Side-chain changes in a minibinder against a DUF1508 domain-containing protein

A leucine near the C-terminal end of the target stands out in this site, because a strand and two helices of the starting binder meet around it. The target is a DUF1508 domain-containing protein from Dactylosporangium, possibly a single domain of it, and the binder is a 94-residue minibinder.

Target sequence: MPQVRIQVLCGPAAVHPHRMGRSAPAGAGDWYAWRLIGANNHELGRSARSFGSYRQALDAFAELRAGADRLVRRPVHDRSTGRWGWRLELGGVAVAASGRWYQRDQDSLLSAAKFVELTAGAEPAESVVALQSRR

Starting binder sequence: GVVKKTYTPEQIIEAAKSYKEAVEKAKGSKVKQSEIDKKISAQTQEIILSLEYHVLPEIPELAKLQDFLSAPDAEASKEDLIKALDAVIEYYQQ

Computed backbone of the complex, before any changes:
């Protein structure tokens, strides 16, 4: 039953970006972001920014998918750990990023290629995921 | 329309406890993510993988768990993972 899918996450404006692949928080309202989830339930990649609505997140993914053969990979090197990640650009704008780090740039490059390949068949998951705050 | 699935503090605590139990059962002082993934539910995995977006800035210990989750081939110290998961549990129990 598990298949490659787009999962949309949402949360309140107070949530801060953790790592590469996350943009600064959007305006005052709730944020939405998508990630591509593989059949093994691990993240293959994520949106490079957040969005103001579920529809905007899905529309951004659809635009990425429609432009898949025009995506440009940019390596990301974390000098503090020596690890590698990737970003994908469409028309000079970052649209996706890796959600994980790789020991070698080659592994990061291969994961980006796999991400692009798997976008073609990905469908939105049935639900948007949120974690309730304590209290 | 799309359904919003909101996990409660109780569900997040249970996921963290389940993940911690799986970490504790692994042999040795280090563990690979693939060893844990075999022992947890899909819901536990979904919750744990979502923590980055929601609570990481408030739980500095979670950074090591997130590093572990982001590199499934890598090994991590069981002690570091347990410390992170205990911090999640403590955070949500308040």
């Amino acid at each position: 039953m598990p298949q490659v899918r787009i999962q949309v996450l949402c949360g309140p404006a107070a949530v801060h970006p953790h790592r590469m692949g996350r943009s600064a928080p959007a305006g005052a309202g709730d944020w939405y972001a998508w990630r591509l989830i593989g059949a093994n339930n691990h993240e293959l990649g994520r949106s490079a920014r957040s969005f103001g609505s579920y529809r905007q997140a899905l529309d951004a993914f659809a635009e990425l998918r429609a432009g898949a053969d025009r995506l440009v990979r940019r390596p990301v090197h974390d000098r503090s750990t020596g690890r590698w990640g990737w970003r994908l650009e469409l028309g000079g704008v970052a649209v996706a990023a890796s959600g994980r780090w790789y020991q070698r740039d080659q592994d990061s490059l291969l994961s980006a290629a796999k991400f692009v390949e798997l976008t073609a068949g990905a469908e939105p998951a049935e639900s948007v995921v949120a974690l309730q705050s304590r209290r | 329309g799309v359904v919003k699935k909101t996990y409660t503090p109780e569900q997040i605590i249970e996921a963290a406890k389940s993940y911690k139990e799986a970490v504790e059962k692994a042999k040795g002082s280090k563990v690979k993510q693939s060893e844990i993934d075999k022992k947890i539910s899909a819901q536990t995995q979904e919750i744990i993988l979502s923590l980055e977006y929601h609570v990481l800035p408030e739980i500095p210990e979670l950074a090591k768990l997130q590093d572990f989750l982001s590199a499934p081939d890598a090994e991590a110290s069981k002690e570091d993972l347990i410390k992170a998961l205990d911090a999640v549990i403590e955070y949500y129990q308040q």

Every interface here is a computer-built model, and every effect on binding is predicted from those models rather than measured.

In the starting design, binder residues 3 to 7 form a strand that pairs with the backbone of target V128, A130 and Q132. The binder's third helix lies across target L9, W31, R35, R46 and L131, the leucine mentioned above. Its fourth helix reaches target R100, and its last helix meets target R134. Each variant is made from the current lead, the best design at that point, and compared with it.

Here S50F lowers predicted binding. Binder S50, in the third helix, hydrogen bonds to target R35 and rests against target L131. Phenylalanine reaches further, touching target L9, V129 and A130 as well as L131, but it has no hydroxyl to offer the arginine. Binder H54 also comes off target L131, and binder D67 loses its salt bridge with target R83. The added nonpolar contact apparently does not repay the lost hydrogen bond and the disturbed packing. The starting design remains the current lead.

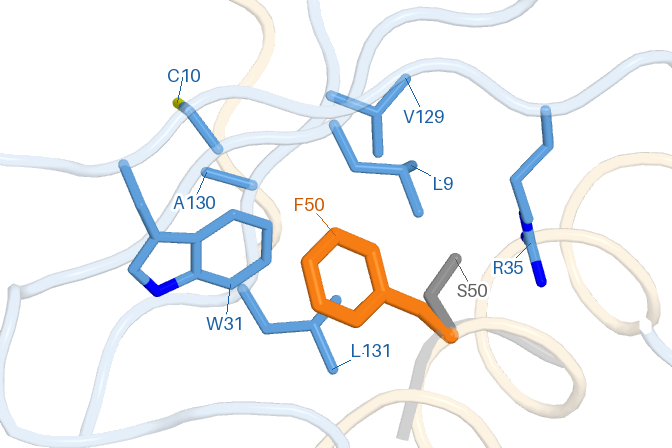
S50F near target L9, R35, V129 and L131, with the old side chain in gray, the new one in orange and target residues in blue. Dashes in these pictures mark polar contacts in a single prediction; a bond that most other predictions lack is treated as absent in the text.

When V3E is applied, the modelled association with the target strengthens. Position 3 sits in the binder's pairing strand, and valine and glutamate make the same backbone hydrogen bond with target V128. Elsewhere, binder Y92 picks up target S133 while binder L51 leaves target L131. Glutamate forms no salt bridge with the target, and the contacts give no clear reason for the gain. V3E is carried forward.

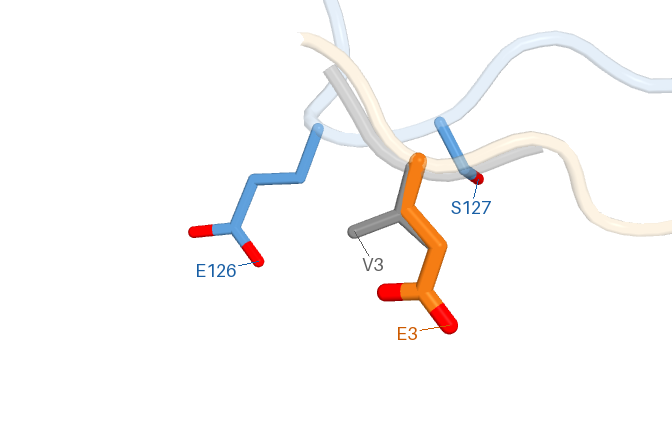
V3E in the binder, shown with target E126 and S127.

Following V2A/I47V/Y53L, the complex shows severely impaired binding in the prediction. At the binder's N-terminus, alanine keeps the contact V2 has with target Y54 but no longer reaches target S127 or V128. In the third helix, I47 only grazes target L131, and valine finds no consistent partner. Binder Y53 lies against target L9, P17, W31, R35 and R46 and hydrogen bonds to target E43 and R46, whereas leucine touches just target L9, R35 and L131. Binder Y7 also loses its backbone bonds to target A130 and Q132. Removing the tyrosine's ring and hydroxyl is a plausible cause, but the three changes cannot be separated. None is kept.

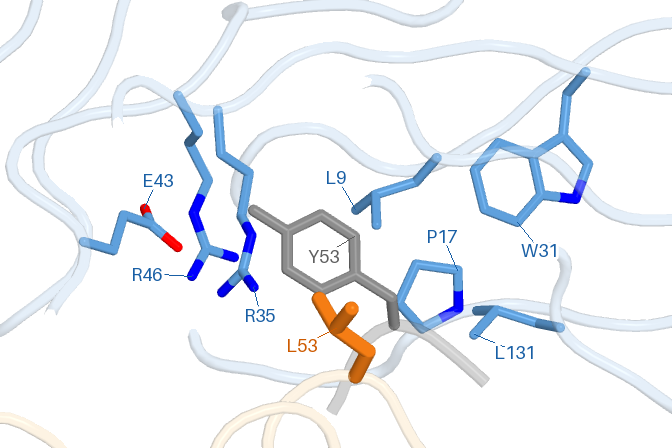
Y53L among target L9, P17, W31, R35, E43 and R46.

Here is what K5L does to this binder: it sharply lowers predicted affinity. Binder K5, in the middle of the pairing strand, leans on target S127 and makes backbone bonds with target V128 and A130. Leucine keeps the bonds and loses the S127 contact. Further away, binder H54 gives up its hydrogen bond to the backbone of target C10 and its contact with target W31, while binder V55 and D67 gain target P17 and R19, respectively. The local difference seems too small to explain so large a drop, though the shift at H54 may contribute. K5 stays.

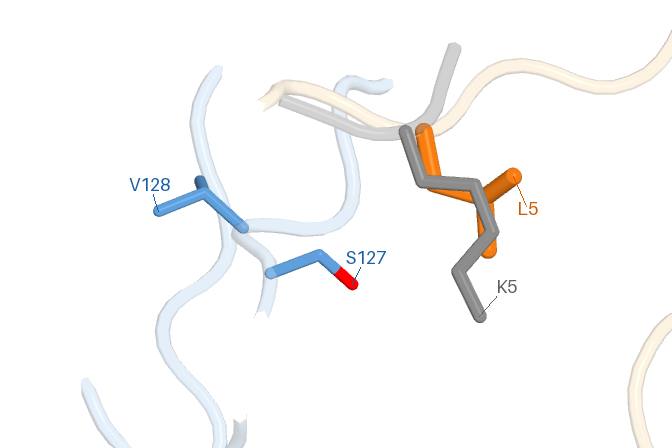
K5L beside target S127 and V128.

The S70E variant is expected to leave this binder less able to bind the target. Binder S70, in the fourth helix, makes a backbone hydrogen bond with target W101. Glutamate preserves it and adds a salt bridge with target R19, a reasonable match for this arginine-rich region. However, binder Q33 lets go of target H42, and binder Q45 loses its hydrogen bond to target N41. These losses may outweigh the new charge pair and the other contacts gained. The change is dropped.

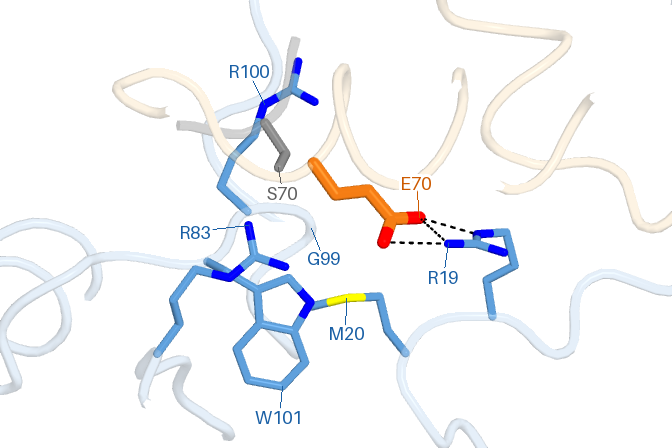
S70E with target R19, R83, R100 and W101.

Relative to the current lead, E52K/Y92R/Q94I greatly weakens the predicted association. In the current lead, E52 of the third helix forms salt bridges with target R19 and R46, although it also lies near the like-charged target E43. At the binder's C-terminus, Y92 hydrogen bonds to the backbone of target Q132 and touches target S133 and R134, while Q94 hydrogen bonds to that same arginine. The variant cannot be placed reliably on the target, so its contacts are unknown. Placing positive charges next to target arginines could be repulsive, but no single change can be blamed. All three are discarded.

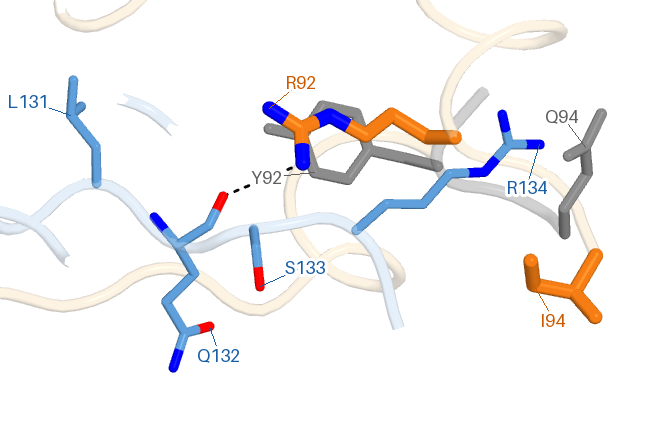
Y92R and Q94I alongside target L131, Q132, S133 and R134.

Here E3M/Q45I/H54N lowers computed binding by a wide margin. Methionine at binder position 3 retains the backbone bond with target V128. In the third helix, isoleucine still touches target N41 but cannot reproduce the hydrogen bonds from Q45 to target N41 and H42. Binder H54 fits among target L9, W31 and L131 and bonds to the backbone of target C10 and L131, while the smaller asparagine merely touches L131. Binder Y53 also loses its packing against target R46. The helix's lost hydrogen bonds and ring contacts probably both matter, in unknown proportions. The current lead is unchanged.

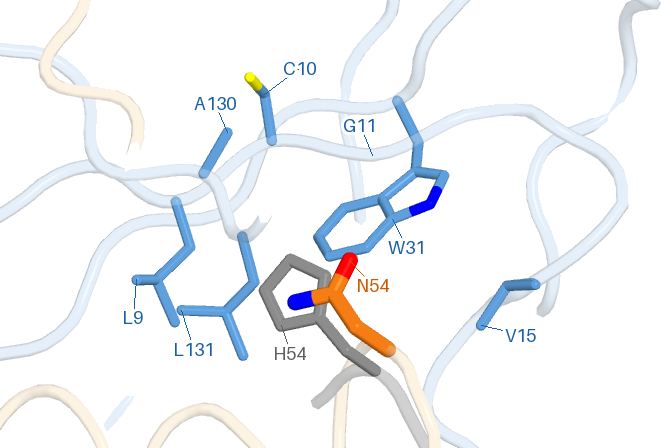
H54N surrounded by target L9, C10, W31 and L131.

When V2L/S50A/Y91F is applied, binding to the target is predicted to weaken. Leucine at binder position 2 keeps target Y54 and V128 but misses target S127. Alanine at position 50 stays on target L131 without the hydrogen bond to target R35, and F91 in the last helix rests on target R134 as the tyrosine does. Some packing appears elsewhere, but binder Q33 and Q45 lose their bonds to target H42 and N41, respectively. As with S50F, the hydroxyl at position 50 is gone, which is suggestive although not isolated here. The variant is set aside.

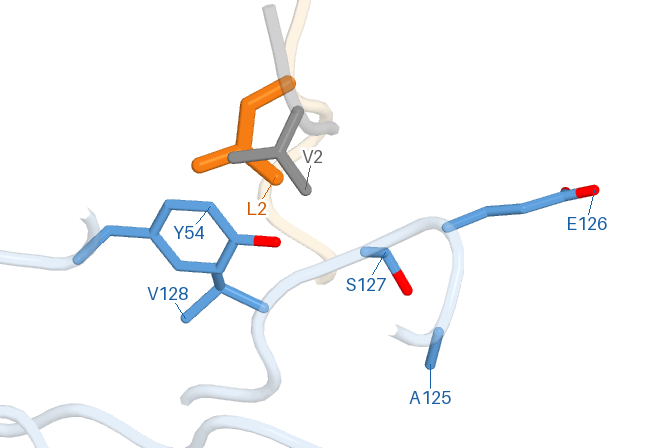
V2L next to target Y54, S127 and V128.

Following P9V, the complex shows improved predicted binding. Binder position 9 lies in the first helix, just past the pairing strand, and both residues touch target Q132. Valine adds a hydrogen bond from its backbone to that glutamine. Proline has no amide hydrogen to donate, so freeing this backbone group is a likely reason for the gain. Binder T6 also settles on target A130 and the backbone of binder Y91 bonds to target R134, while binder Y92 leaves target S133. P9V joins V3E in the current lead.

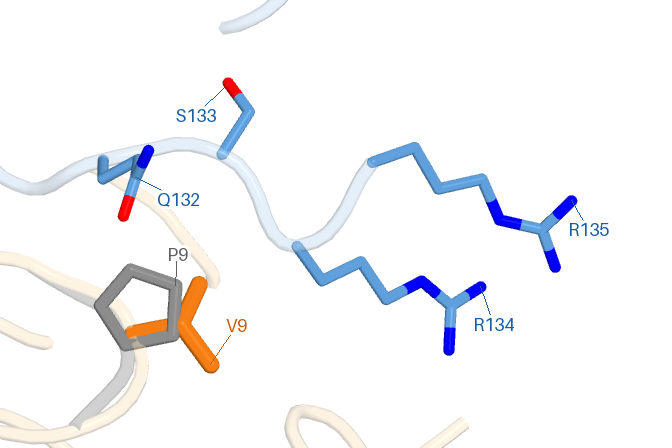
P9V with target Q132, S133, R134 and R135.

Here is what I12R does: it lowers predicted affinity steeply. Binder I12, in the first helix, makes a nonpolar contact with target L131. With arginine there, no dependable bound arrangement emerges, so there are no new contacts to inspect. A long, charged side chain is presumably hard to accommodate in the packing around this leucine, and it might also disturb the binder's fold. I12 is retained.

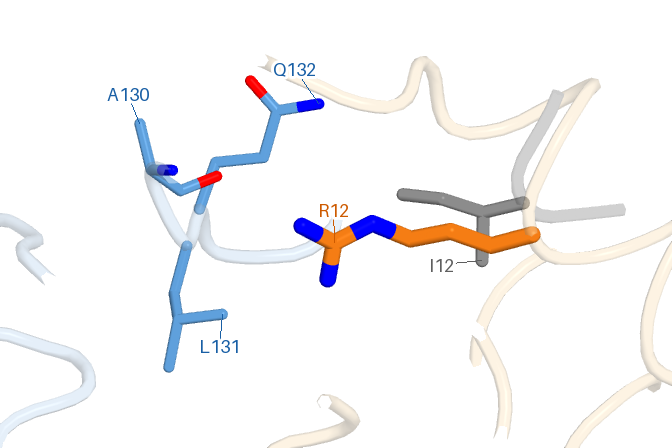
I12R near target A130, L131 and Q132.

The A71L variant is predicted to leave the binder less able to hold the target. Binder A71, in the loop after the fourth helix, only brushes target R100, whereas leucine extends to target R83 and W101. Meanwhile, binder S50 loses its hydrogen bond to target R35, and binder Y53 loses those to target E43 and R46. Extra bulk in this loop may shift the binder enough to loosen the third helix's polar contacts. Alanine stays.

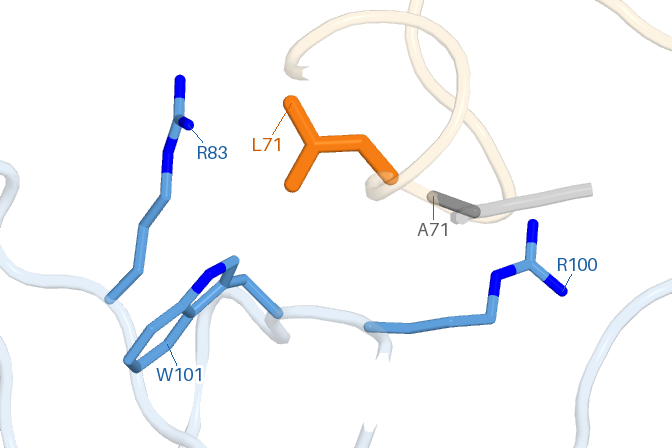
A71L beside target R83, R100 and W101.

Relative to the current lead, L49Q leaves the modelled association about the same. Binder L49, in the third helix, bonds to target R35 through its backbone and lays its side chain against target H42. Glutamine keeps the backbone bond and exchanges the packing for a hydrogen bond to the same histidine. Histidine can take either kind of partner, and the trade appears even. The current lead keeps L49.

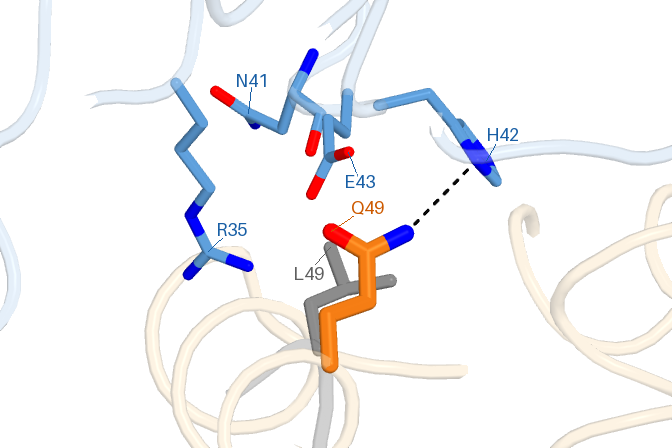
L49Q with target R35, N41, H42 and E43.

Here S50T keeps predicted binding roughly steady. Like serine, threonine hydrogen bonds to target R35 and touches target L131, and binder Q45 gains a bond to the backbone of target N40. Set beside the phenylalanine and alanine variants, this suggests that position 50 suits a small side chain with a hydroxyl, with room for an extra methyl group. This variant does not replace the current lead.

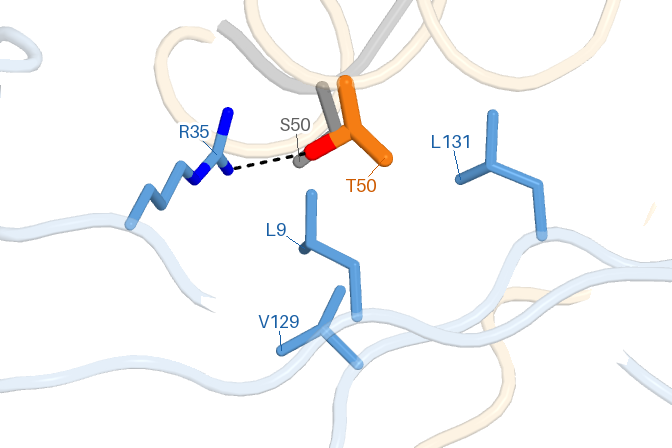
S50T among target L9, R35, V129 and L131.

When S50T/P57G/E58K is applied, binding is expected to strengthen. All three positions lie in the binder's third helix. T50 again holds target R35 and L131. P57 has only a glancing contact with target H16, and glycine has no lasting one. E58 hardly reaches target R134, whereas lysine lies against target V15. Binder Y53 also trades target W31 for target P17. Since S50T alone is about neutral, the gain probably involves the other changes, perhaps through relief of proline's backbone constraint or the new lysine contact, but neither is tested alone. All three are carried forward.

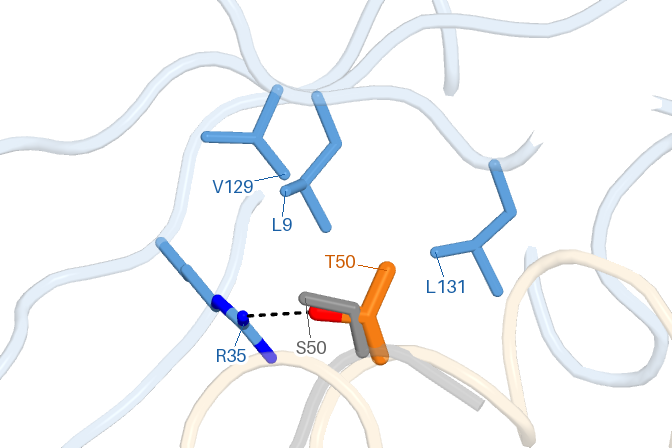
S50T in the combined variant, shown with target L9, R35, V129 and L131.

Following P72D, the modelled complex shows impaired binding. Binder P72, in the loop beyond the fourth helix, rests on target R100 and Y102. Aspartate makes a salt bridge with the arginine but abandons the tyrosine, and binder L49 comes away from target H42. The proline's packing, and perhaps its rigidity, seem to be worth more than the charge pair. P72 is kept.

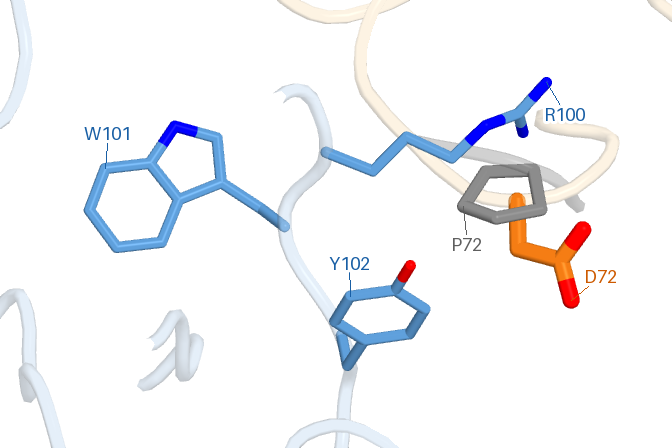
P72D next to target R100, W101 and Y102.

As for K5V, it leaves predicted affinity essentially unchanged. Lysine and valine make the same backbone bonds from the binder strand to target V128 and A130, and in this lead the lysine already lacks its earlier contact with target S127. A positive charge therefore seems unnecessary here. Valine's branched shape suits strands, which might explain why it fares better than leucine, but the two changes are made in different leads. K5 remains.

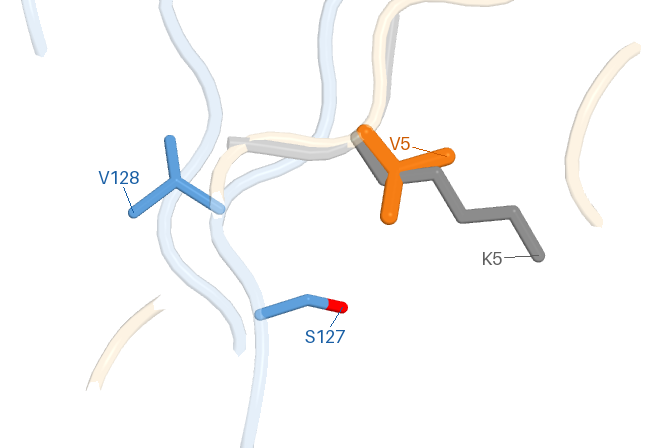
K5V beside target S127 and V128.

The best design overall is V3E/P9V/S50T/P57G/E58K. It is predicted to bind far better than the starting design, and its interface is modelled with confidence.

Final binder sequence: GVEKKTYTVEQIIEAAKSYKEAVEKAKGSKVKQSEIDKKISAQTQEIILTLEYHVLGKIPELAKLQDFLSAPDAEASKEDLIKALDAVIEYYQQ

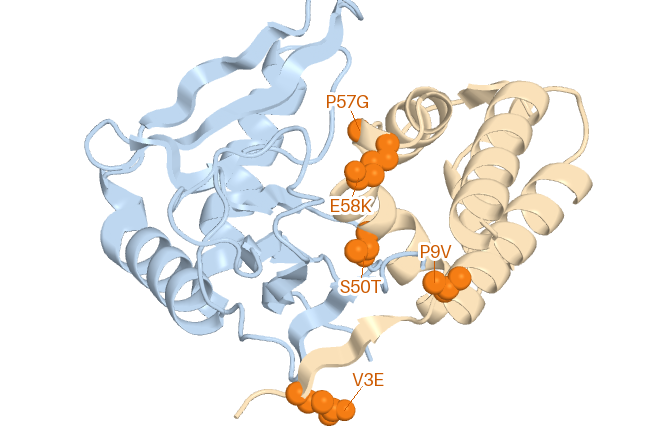
The whole final complex, with the target in pale blue, the binder in pale orange and the side chains that differ from the start as orange spheres.

Against this target, the predictions favor a binder strand at positions 3 to 7 that pairs with the backbone of target V128, A130 and Q132. Glutamate is preferred over valine at binder position 3, and lysine or valine serves at 5, where leucine does poorly. Just beyond the strand, they favor valine at 9, with its free backbone amide, and a nonpolar isoleucine at 12 against target L131.

Along the binder's third helix, they favor serine or threonine at 50 for target R35, and accept leucine or glutamine at 49. Evidence from combined changes supports keeping a polar Q45 for target H42, an acidic E52 for target R19 and R46, and the hydrogen-bonding rings of Y53 and H54, and it supports G57 and K58 alongside T50. Near target R100 to Y102, the compact binder residues S70, A71 and P72 are preferred. The predictions argue against bulk at binder positions 50 and 71, arginine at 12, and probably positive charges facing the target's arginines. They also disfavor acidic residues at 70 and 72, where a new salt bridge comes with the loss of contacts the binder already has.